User: What is the target, and where does the antibody sit on it?

Model: The target is the molecular chaperone DnaK from Ectobacillus, possibly just one domain of it. The site is a long loop rich in glycine, threonine and glutamate, together with the flanking helices and the start of the chain.

User: Here is the target sequence: MDTATIYFDIRQELELIRRELRARLAQEQHQMYFMETSVELFGPVLTEEEAKRRTVLQHIQEDLKDVELALCKMDNGTYGVCEETGQTLSLRQLHIMPTARTMNELLYQRLQSV

And here is the starting antibody Fv: VH: QVQLQQPGAELVKPGASVKLSCKASGYTFTFPWMHWVKQRPGRGLEWIGRINTNKGTTAYNEKFKSKATLTVDKPSSTAYMALSSLTSADSAVYYCARLVFLPGPGGDYWGQGTTLTVSS VL: QAVVTQESALTTSPGETVTLTCRSSTGAVTEDNHANWVQEKPDHLFTGLIGGTDNRFPGVPARFSGSLIGDKAALTITGGQTEDEAIYFCALELENSIVFGGGTKLTVL

Computed backbone of the complex, before any changes:
Amino acid sequence: MDTATIYFDIRQELELIRRELRARLAQEQHQMYFMETSVELFGPVLTEEEAKRRTVLQHIQEDLKDVELALCKMDNGTYGVCEETGQTLSLRQLHIMPTARTMNELLYQRLQSV
Amino acid sequence: QVQLQQPGAELVKPGASVKLSCKASGYTFTFPWMHWVKQRPGRGLEWIGRINTNKGTTAYNEKFKSKATLTVDKPSSTAYMALSSLTSADSAVYYCARLVFLPGPGGDYWGQGTTLTVSS
Amino acid sequence: QAVVTQESALTTSPGETVTLTCRSSTGAVTEDNHANWVQEKPDHLFTGLIGGTDNRFPGVPARFSGSLIGDKAALTITGGQTEDEAIYFCALELENSIVFGGGTKLTVL
């Protein structure tokens, strides 16, 4: 088993999240094609709704990239190390934010939850 | 298979500088942090610092900030440690190492060490 | 500056169980210090044994185990063998630094 037992549960969670994000991405891409056709016919009202959906689509794409990077790091043995300082990220905090890349991301999440 | 290759020995005079090398193979810069460790006889191990081999950013033990400078040459997959203003206290074996504190599928890897002798 | 303390020397016999400890001057050792254990054999041969307190690296014999005992990190060798005669270092992640202990010389008689 090439994934260490220390990350097994986190990897399982990331794989589930990736599957869910891929499904949401496909759904949102379908809606965006419909909206783009409709904007040509109906003008500014649909333009505001299209902008909202483009924001949602962008967030899904960003989240998917983060999940894919975390899984790639696990395959390469680089997961759980701060990209900026080289410090080992806390396992407890990685269970809360599995896609964390830096110590600062964990600090900001903690402050937001307080 | 990860290998970290270091020269076996360096002999230098007090007051000079030296640049120790660590060539990585099988350890592509996919795990970017390279560590440097000093070992003096009977004194155990001292962590000198680490360098991100992709970005070049460093972190140092405060004791070594004025003594050691870590750099990397990405095309040759070689990390370097420059030691300045050498004294007899700098005579030691110096290791480069991949140290993994939350182990994944890989493990720790150590170079064979370079024995630095500072002697007039 | 933080100091990491280990027994300077321990003696055991083949088949016996021995525990090496690793203490920090900054306080109790916790999982967030990610205790790491390294074996040094003659001619500067270093082999990583344990990381993250209790996780064996690939290929490390099962007789080596890591734990937290009280305020310290510990390396336990269950059923020690003559080939286990070596110097054992612990390393702790303390803030932005890595601090090694002084090493324990294990003699197997």

How should I read the residue names and results?

Model: H: marks the antibody's heavy chain and L: its light chain, and residues without a prefix belong to the target. Numbering is sequential along each chain. All structures and effects on binding are computed predictions, and none is measured. Each round is compared with the template, the best design so far.

User: What does H:p.Phe101Leu do in CDR-H3?

Model: It scores below the template. H:Phe101 only grazes Thr88, yet with leucine there is no reliable model of the complex. So slight a contact hardly explains the loss, but the ring may help hold CDR-H3 in shape. The phenylalanine stays.

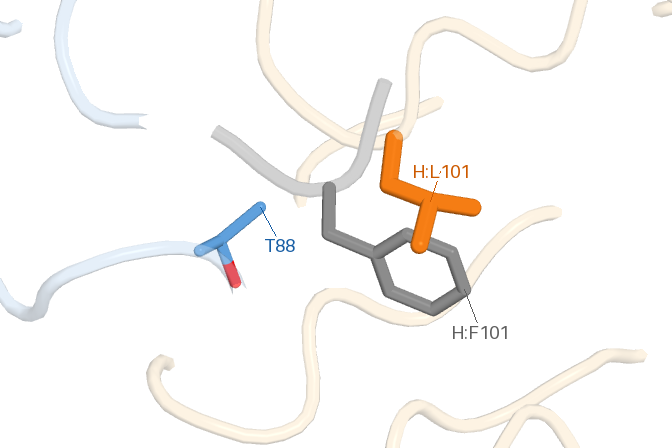
H:p.Phe101Leu is shown near Thr88, with the old side chain gray, the new one orange and target residues blue. These views use one predicted model apiece and draw its polar contacts as dashes; the text goes by what most predictions agree on, which may be fewer bonds.

User: What about H:p.Thr30Val/H:p.Arg50Ala/H:p.Arg98Lys?

Model: The calculation disfavors the set, and it is dropped. In the template, H:Arg50 of CDR-H2 hydrogen-bonds to the Thr85 backbone and rests against Gly86. H:Thr30 just brushes Asn76 and Thr78, as H:Arg98 does Gly77. The variant cannot be placed with confidence. Alanine cannot make the arginine's hydrogen bond, a plausible cause, though the replacements are not tested separately.

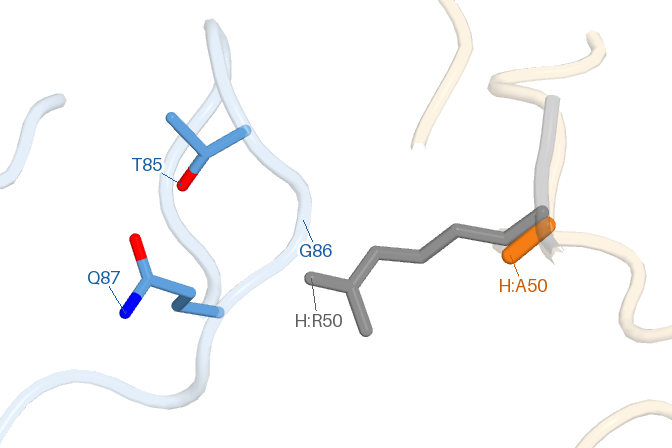
H:p.Arg50Ala is laid onto the template's pose beside Thr85, Gly86 and Gln87.

User: How does H:p.Leu102Met in CDR-H3 fare?

Model: Predicted binding is improved, and this design becomes the template. H:Leu102 packs against Ile6 and Thr88, and its backbone hydrogen-bonds to Tyr7. Methionine keeps both packing contacts, while the hydrogen bond is no longer seen. The contacts alone do not account for the gain, but a flexible, unbranched side chain may fit better between the target's first helix and its loop.

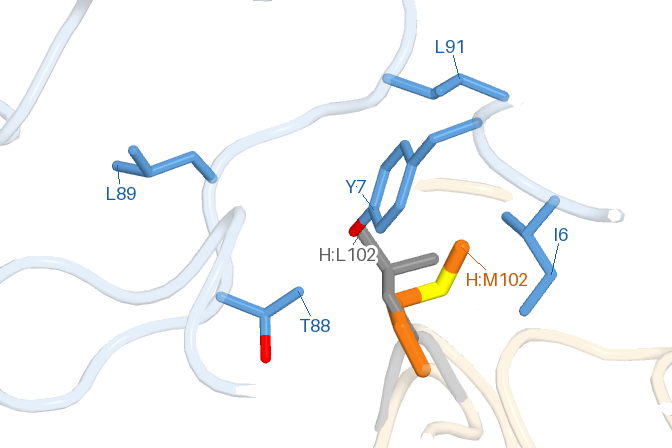
H:p.Leu102Met is shown among Ile6, Tyr7, Thr88, Leu89 and Leu91.

User: And H:p.Phe101Tyr?

Model: Predicted affinity decreases sharply, so the template stands. The light touch of H:Phe101 on Thr88 gives way to an uncertain binding mode. Tyrosine keeps the ring and adds only a hydroxyl, which may be too bulky or too polar here. Taken with the leucine result, this suggests the position needs both phenylalanine's shape and its nonpolar character.

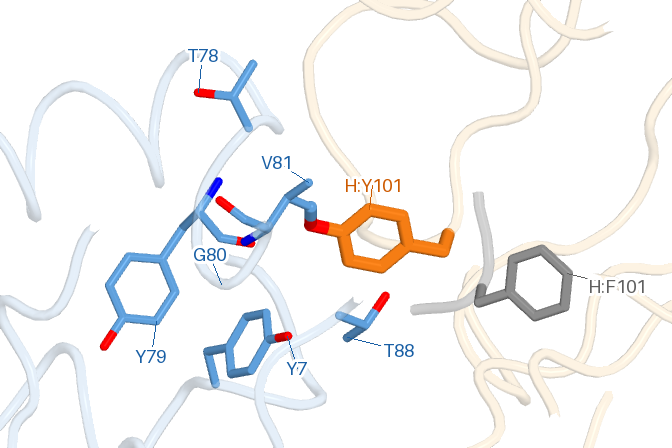
H:p.Phe101Tyr is shown with Tyr7, Thr78 through Val81, and Thr88.

User: What happens with H:p.Thr57Val in CDR-H2?

Model: Predicted binding is essentially unchanged. Threonine and valine are similar in shape, and each makes only glancing contact with Glu84. The hydroxyl seems to contribute little at this edge of the site. The template keeps its threonine.

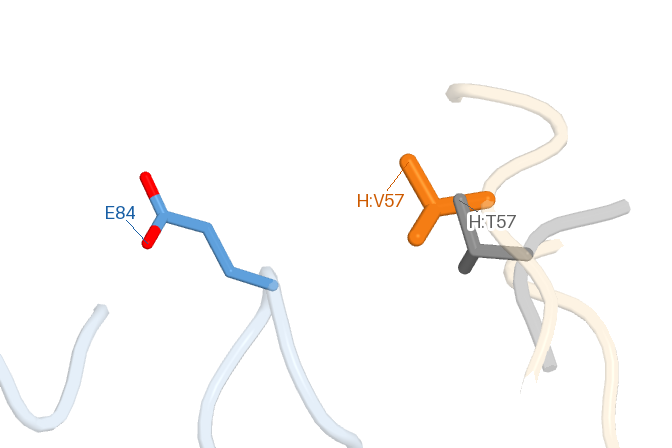
H:p.Thr57Val is shown next to Glu84.

User: What comes of H:p.Lys55Ile/H:p.Phe101Asp/L:p.Asp32Asn?

Model: The combination is predicted to be severely damaging and is discarded. The template has salt bridges from H:Lys55 to Glu83 and from L:Asp32 to Arg92. The variant removes the binder's charge from both, puts a carboxylate in place of the ring near Thr88, and yields no dependable pose. Any of these could hurt, and their shares cannot be separated.

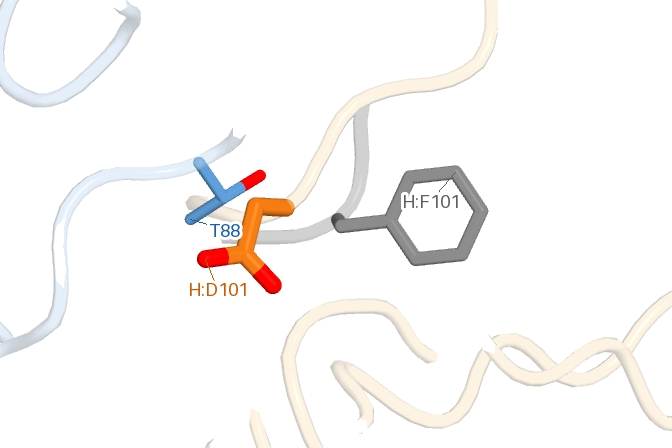
H:p.Phe101Asp is superimposed on the template's pose near Thr88.

User: How about H:p.Pro105Lys in CDR-H3?

Model: It is predicted to be tolerated, with no clear gain. H:Pro105 skims Thr3, Asp75 and Gly77, whereas lysine packs against Asp75. Despite their opposite charges, the two form no salt bridge in the model. The position appears permissive, and the proline stays.

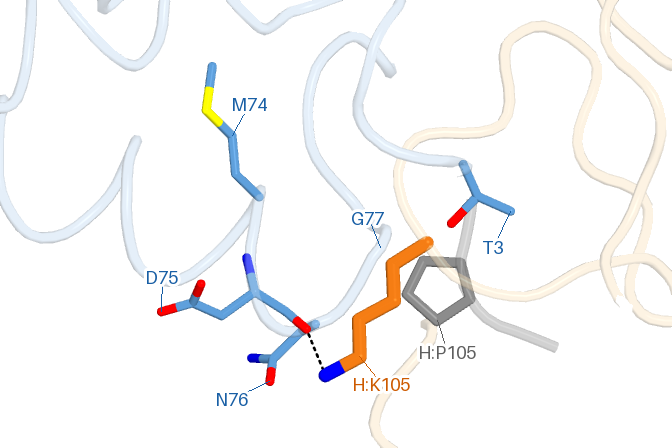
H:p.Pro105Lys is shown with Thr3 and Met74 through Gly77.

User: What is the result of H:p.Thr30Gln/H:p.Arg50His/L:p.Arg56Asp?

Model: It scores far below the template and is not kept. No trustworthy complex emerges. H:Thr30 lies lightly against Asn76 and Thr78, and L:Arg56 against Met1, so H:Arg50 has the most to lose. Histidine may be too short to reach the Thr85 backbone. However, both sets that replace H:Arg50 also replace H:Thr30, and this one reverses a light-chain charge, so the cause remains open.

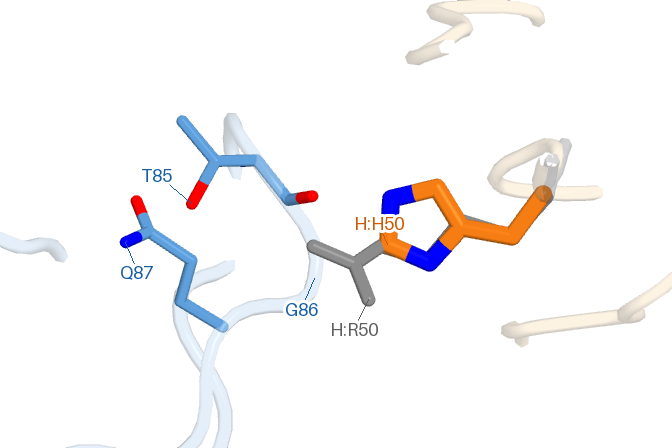
H:p.Arg50His is overlaid on the template's pose by Thr85, Gly86 and Gln87.

User: What does H:p.Trp33Ser do in CDR-H1?

Model: The calculation strongly disfavors it. H:Trp33 lies against Glu84, Thr85 and Gly86, and with serine the docking becomes uncertain. Glycine leaves the loop's backbone exposed, which suits a broad, flat ring, and serine is probably far too small to cover that surface. The tryptophan is retained.

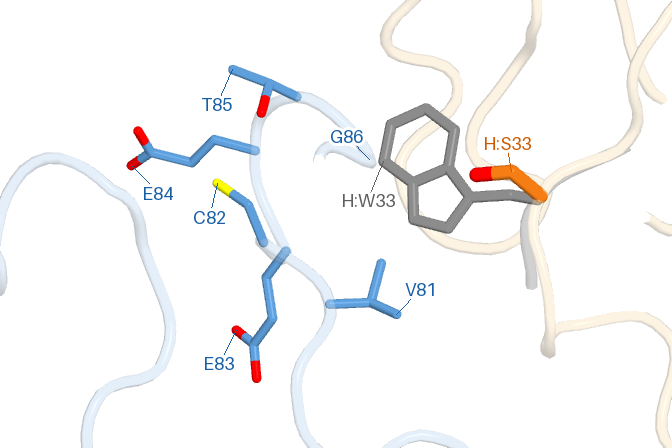
H:p.Trp33Ser is placed on the template's pose along Val81 through Gly86.

User: And its neighbor, with H:p.Pro32Arg?

Model: Predicted binding is greatly reduced, leaving the template as it is. H:Pro32 packs on Thr78, while the arginine variant has no convincing placement. A long, charged side chain may be poorly suited to a spot where a nonpolar one meets the threonine.

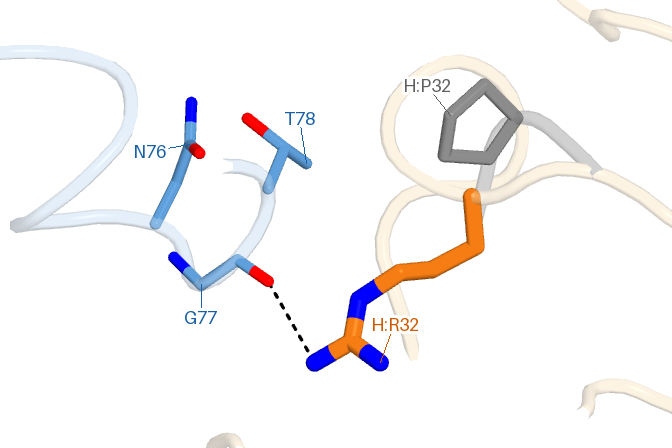
H:p.Pro32Arg is shown beside Asn76, Gly77 and Thr78.

User: What about H:p.Lys55Asn in CDR-H2?

Model: Predicted affinity decreases, so the lysine stays. H:Lys55 forms a salt bridge with Glu83. Asparagine is shorter and neutral, and with it the model cannot settle on a pose. This single replacement suggests that the charge pair matters, and its loss may also contribute to the earlier result with isoleucine here.

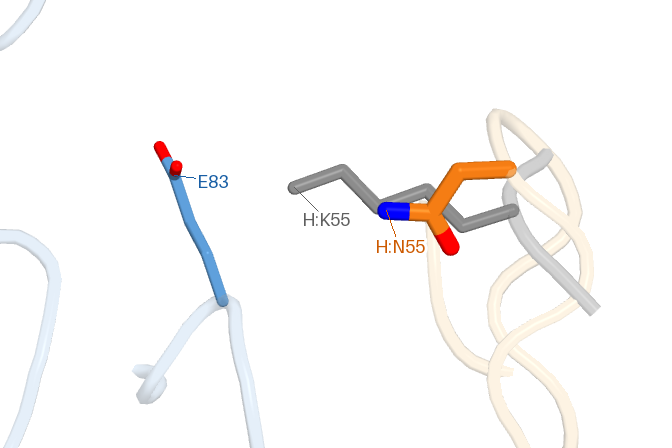
H:p.Lys55Asn is shown with Glu83.

User: How does H:p.Val100Ile in CDR-H3 do?

Model: It scores far above the template and takes its place. H:Val100 has no consistent contact with the target, and isoleucine only just reaches Gly77. The larger changes occur nearby: H:Phe101 now packs on Thr88, and H:Met102 gains Tyr7 and Gly80, while L:Asn55 loses its packing on Ile6. The extra carbon may seat CDR-H3 so that its neighbors fit the target more closely.

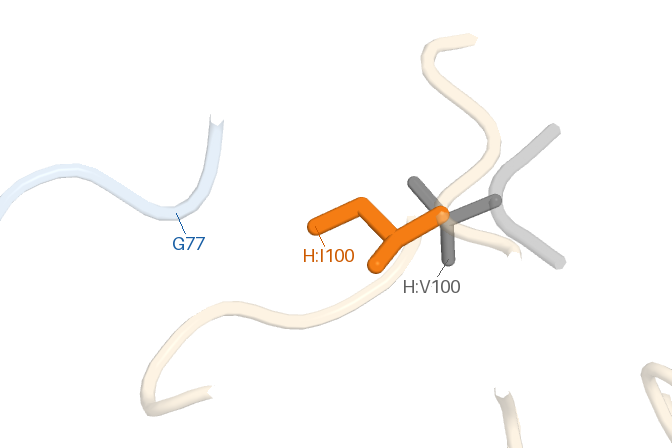
H:p.Val100Ile is shown near Gly77.

User: What happens with L:p.Gly52Ser in CDR-L2?

Model: The calculation rates it about level with the template. Both glycine and serine hydrogen-bond to Thr3 through their backbone, which probably explains why a small added side chain makes little difference. The glycine is kept.

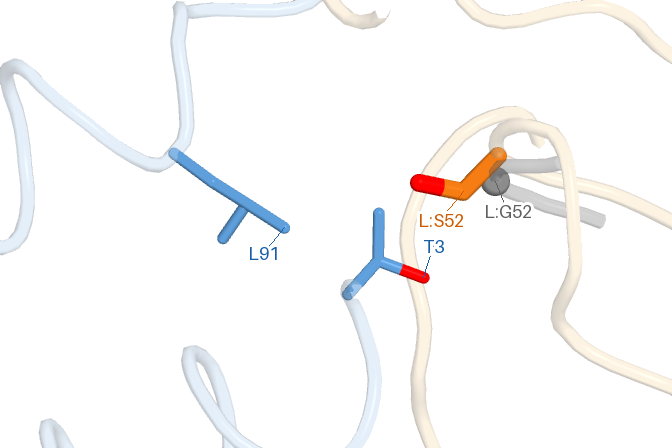
L:p.Gly52Ser is shown with Thr3 and Leu91.

User: What about H:p.Pro32Phe/H:p.Asn54Asp/H:p.Gly106Ala?

Model: The set is predicted to be advantageous and becomes the template. H:Pro32 only grazes Thr78 in the preceding template, whereas phenylalanine packs against it. H:Ala106 rests on Gly77, where glycine has no lasting contact. Neither H:Asn54 nor H:Asp54 steadily touches the target, though nearby H:Asn52 regains a hydrogen bond to the Glu83 backbone that the starting design has. Added nonpolar packing is a reasonable explanation, and would fit the poor result for arginine at H:32, but no single replacement can take the credit.

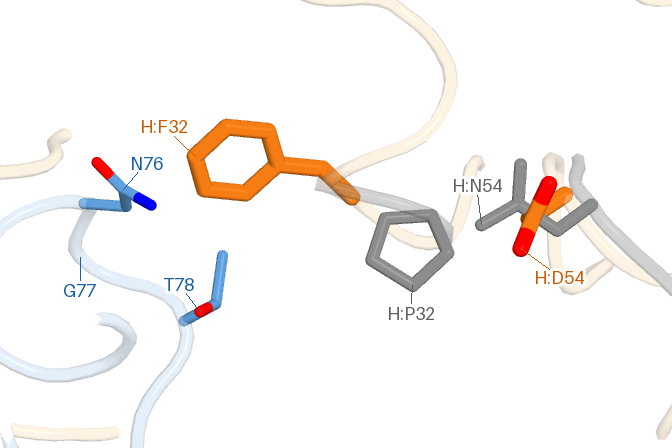
H:p.Pro32Phe/H:p.Asn54Asp is shown with Asn76, Gly77 and Thr78.

User: Which design is best overall?

Model: The one carrying H:p.Pro32Phe/H:p.Asn54Asp/H:p.Val100Ile/H:p.Leu102Met/H:p.Gly106Ala. Its predicted binding is far better than the starting design's, and its interface is modelled with confidence.

Its sequence is: VH: QVQLQQPGAELVKPGASVKLSCKASGYTFTFFWMHWVKQRPGRGLEWIGRINTDKGTTAYNEKFKSKATLTVDKPSSTAYMALSSLTSADSAVYYCARLIFMPGPAGDYWGQGTTLTVSS VL: QAVVTQESALTTSPGETVTLTCRSSTGAVTEDNHANWVQEKPDHLFTGLIGGTDNRFPGVPARFSGSLIGDKAALTITGGQTEDEAIYFCALELENSIVFGGGTKLTVL

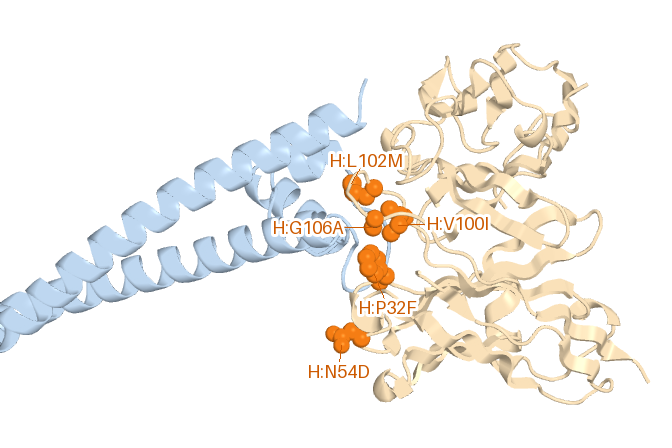
The whole final complex is shown with the target pale blue, the binder pale orange and the side chains that differ from the start as orange spheres.

User: So what does this target want from a binder?

Model: The predictions favor nonpolar packing along its loop, supported by hydrogen bonds to the loop's backbone. In CDR-H3, that means isoleucine at H:100, phenylalanine at H:101 against Thr88, and methionine at H:102 among Tyr7, Gly80, Thr88 and Leu91. In CDR-H1, it means the broad ring of H:Trp33 over Glu84 to Gly86. Phenylalanine at H:32 on Thr78 and alanine at H:106 on Gly77 are favored as part of a set.

Polar side chains complete the modelled interface, though their individual worth is untested. H:Arg50 and H:Asn52 bond to the backbone of Thr85 and Glu83, L:His34 and L:Glu93 bond to Thr88, and L:Glu31 pairs with Arg92. Lysine is preferred over asparagine at H:55, although its salt bridge to Glu83 is not among the final model's contacts.

There is some latitude at H:57, H:105 and L:52. The predictions argue against shrinking H:Trp33, putting arginine at H:32, or replacing H:Phe101, even with something as similar as tyrosine.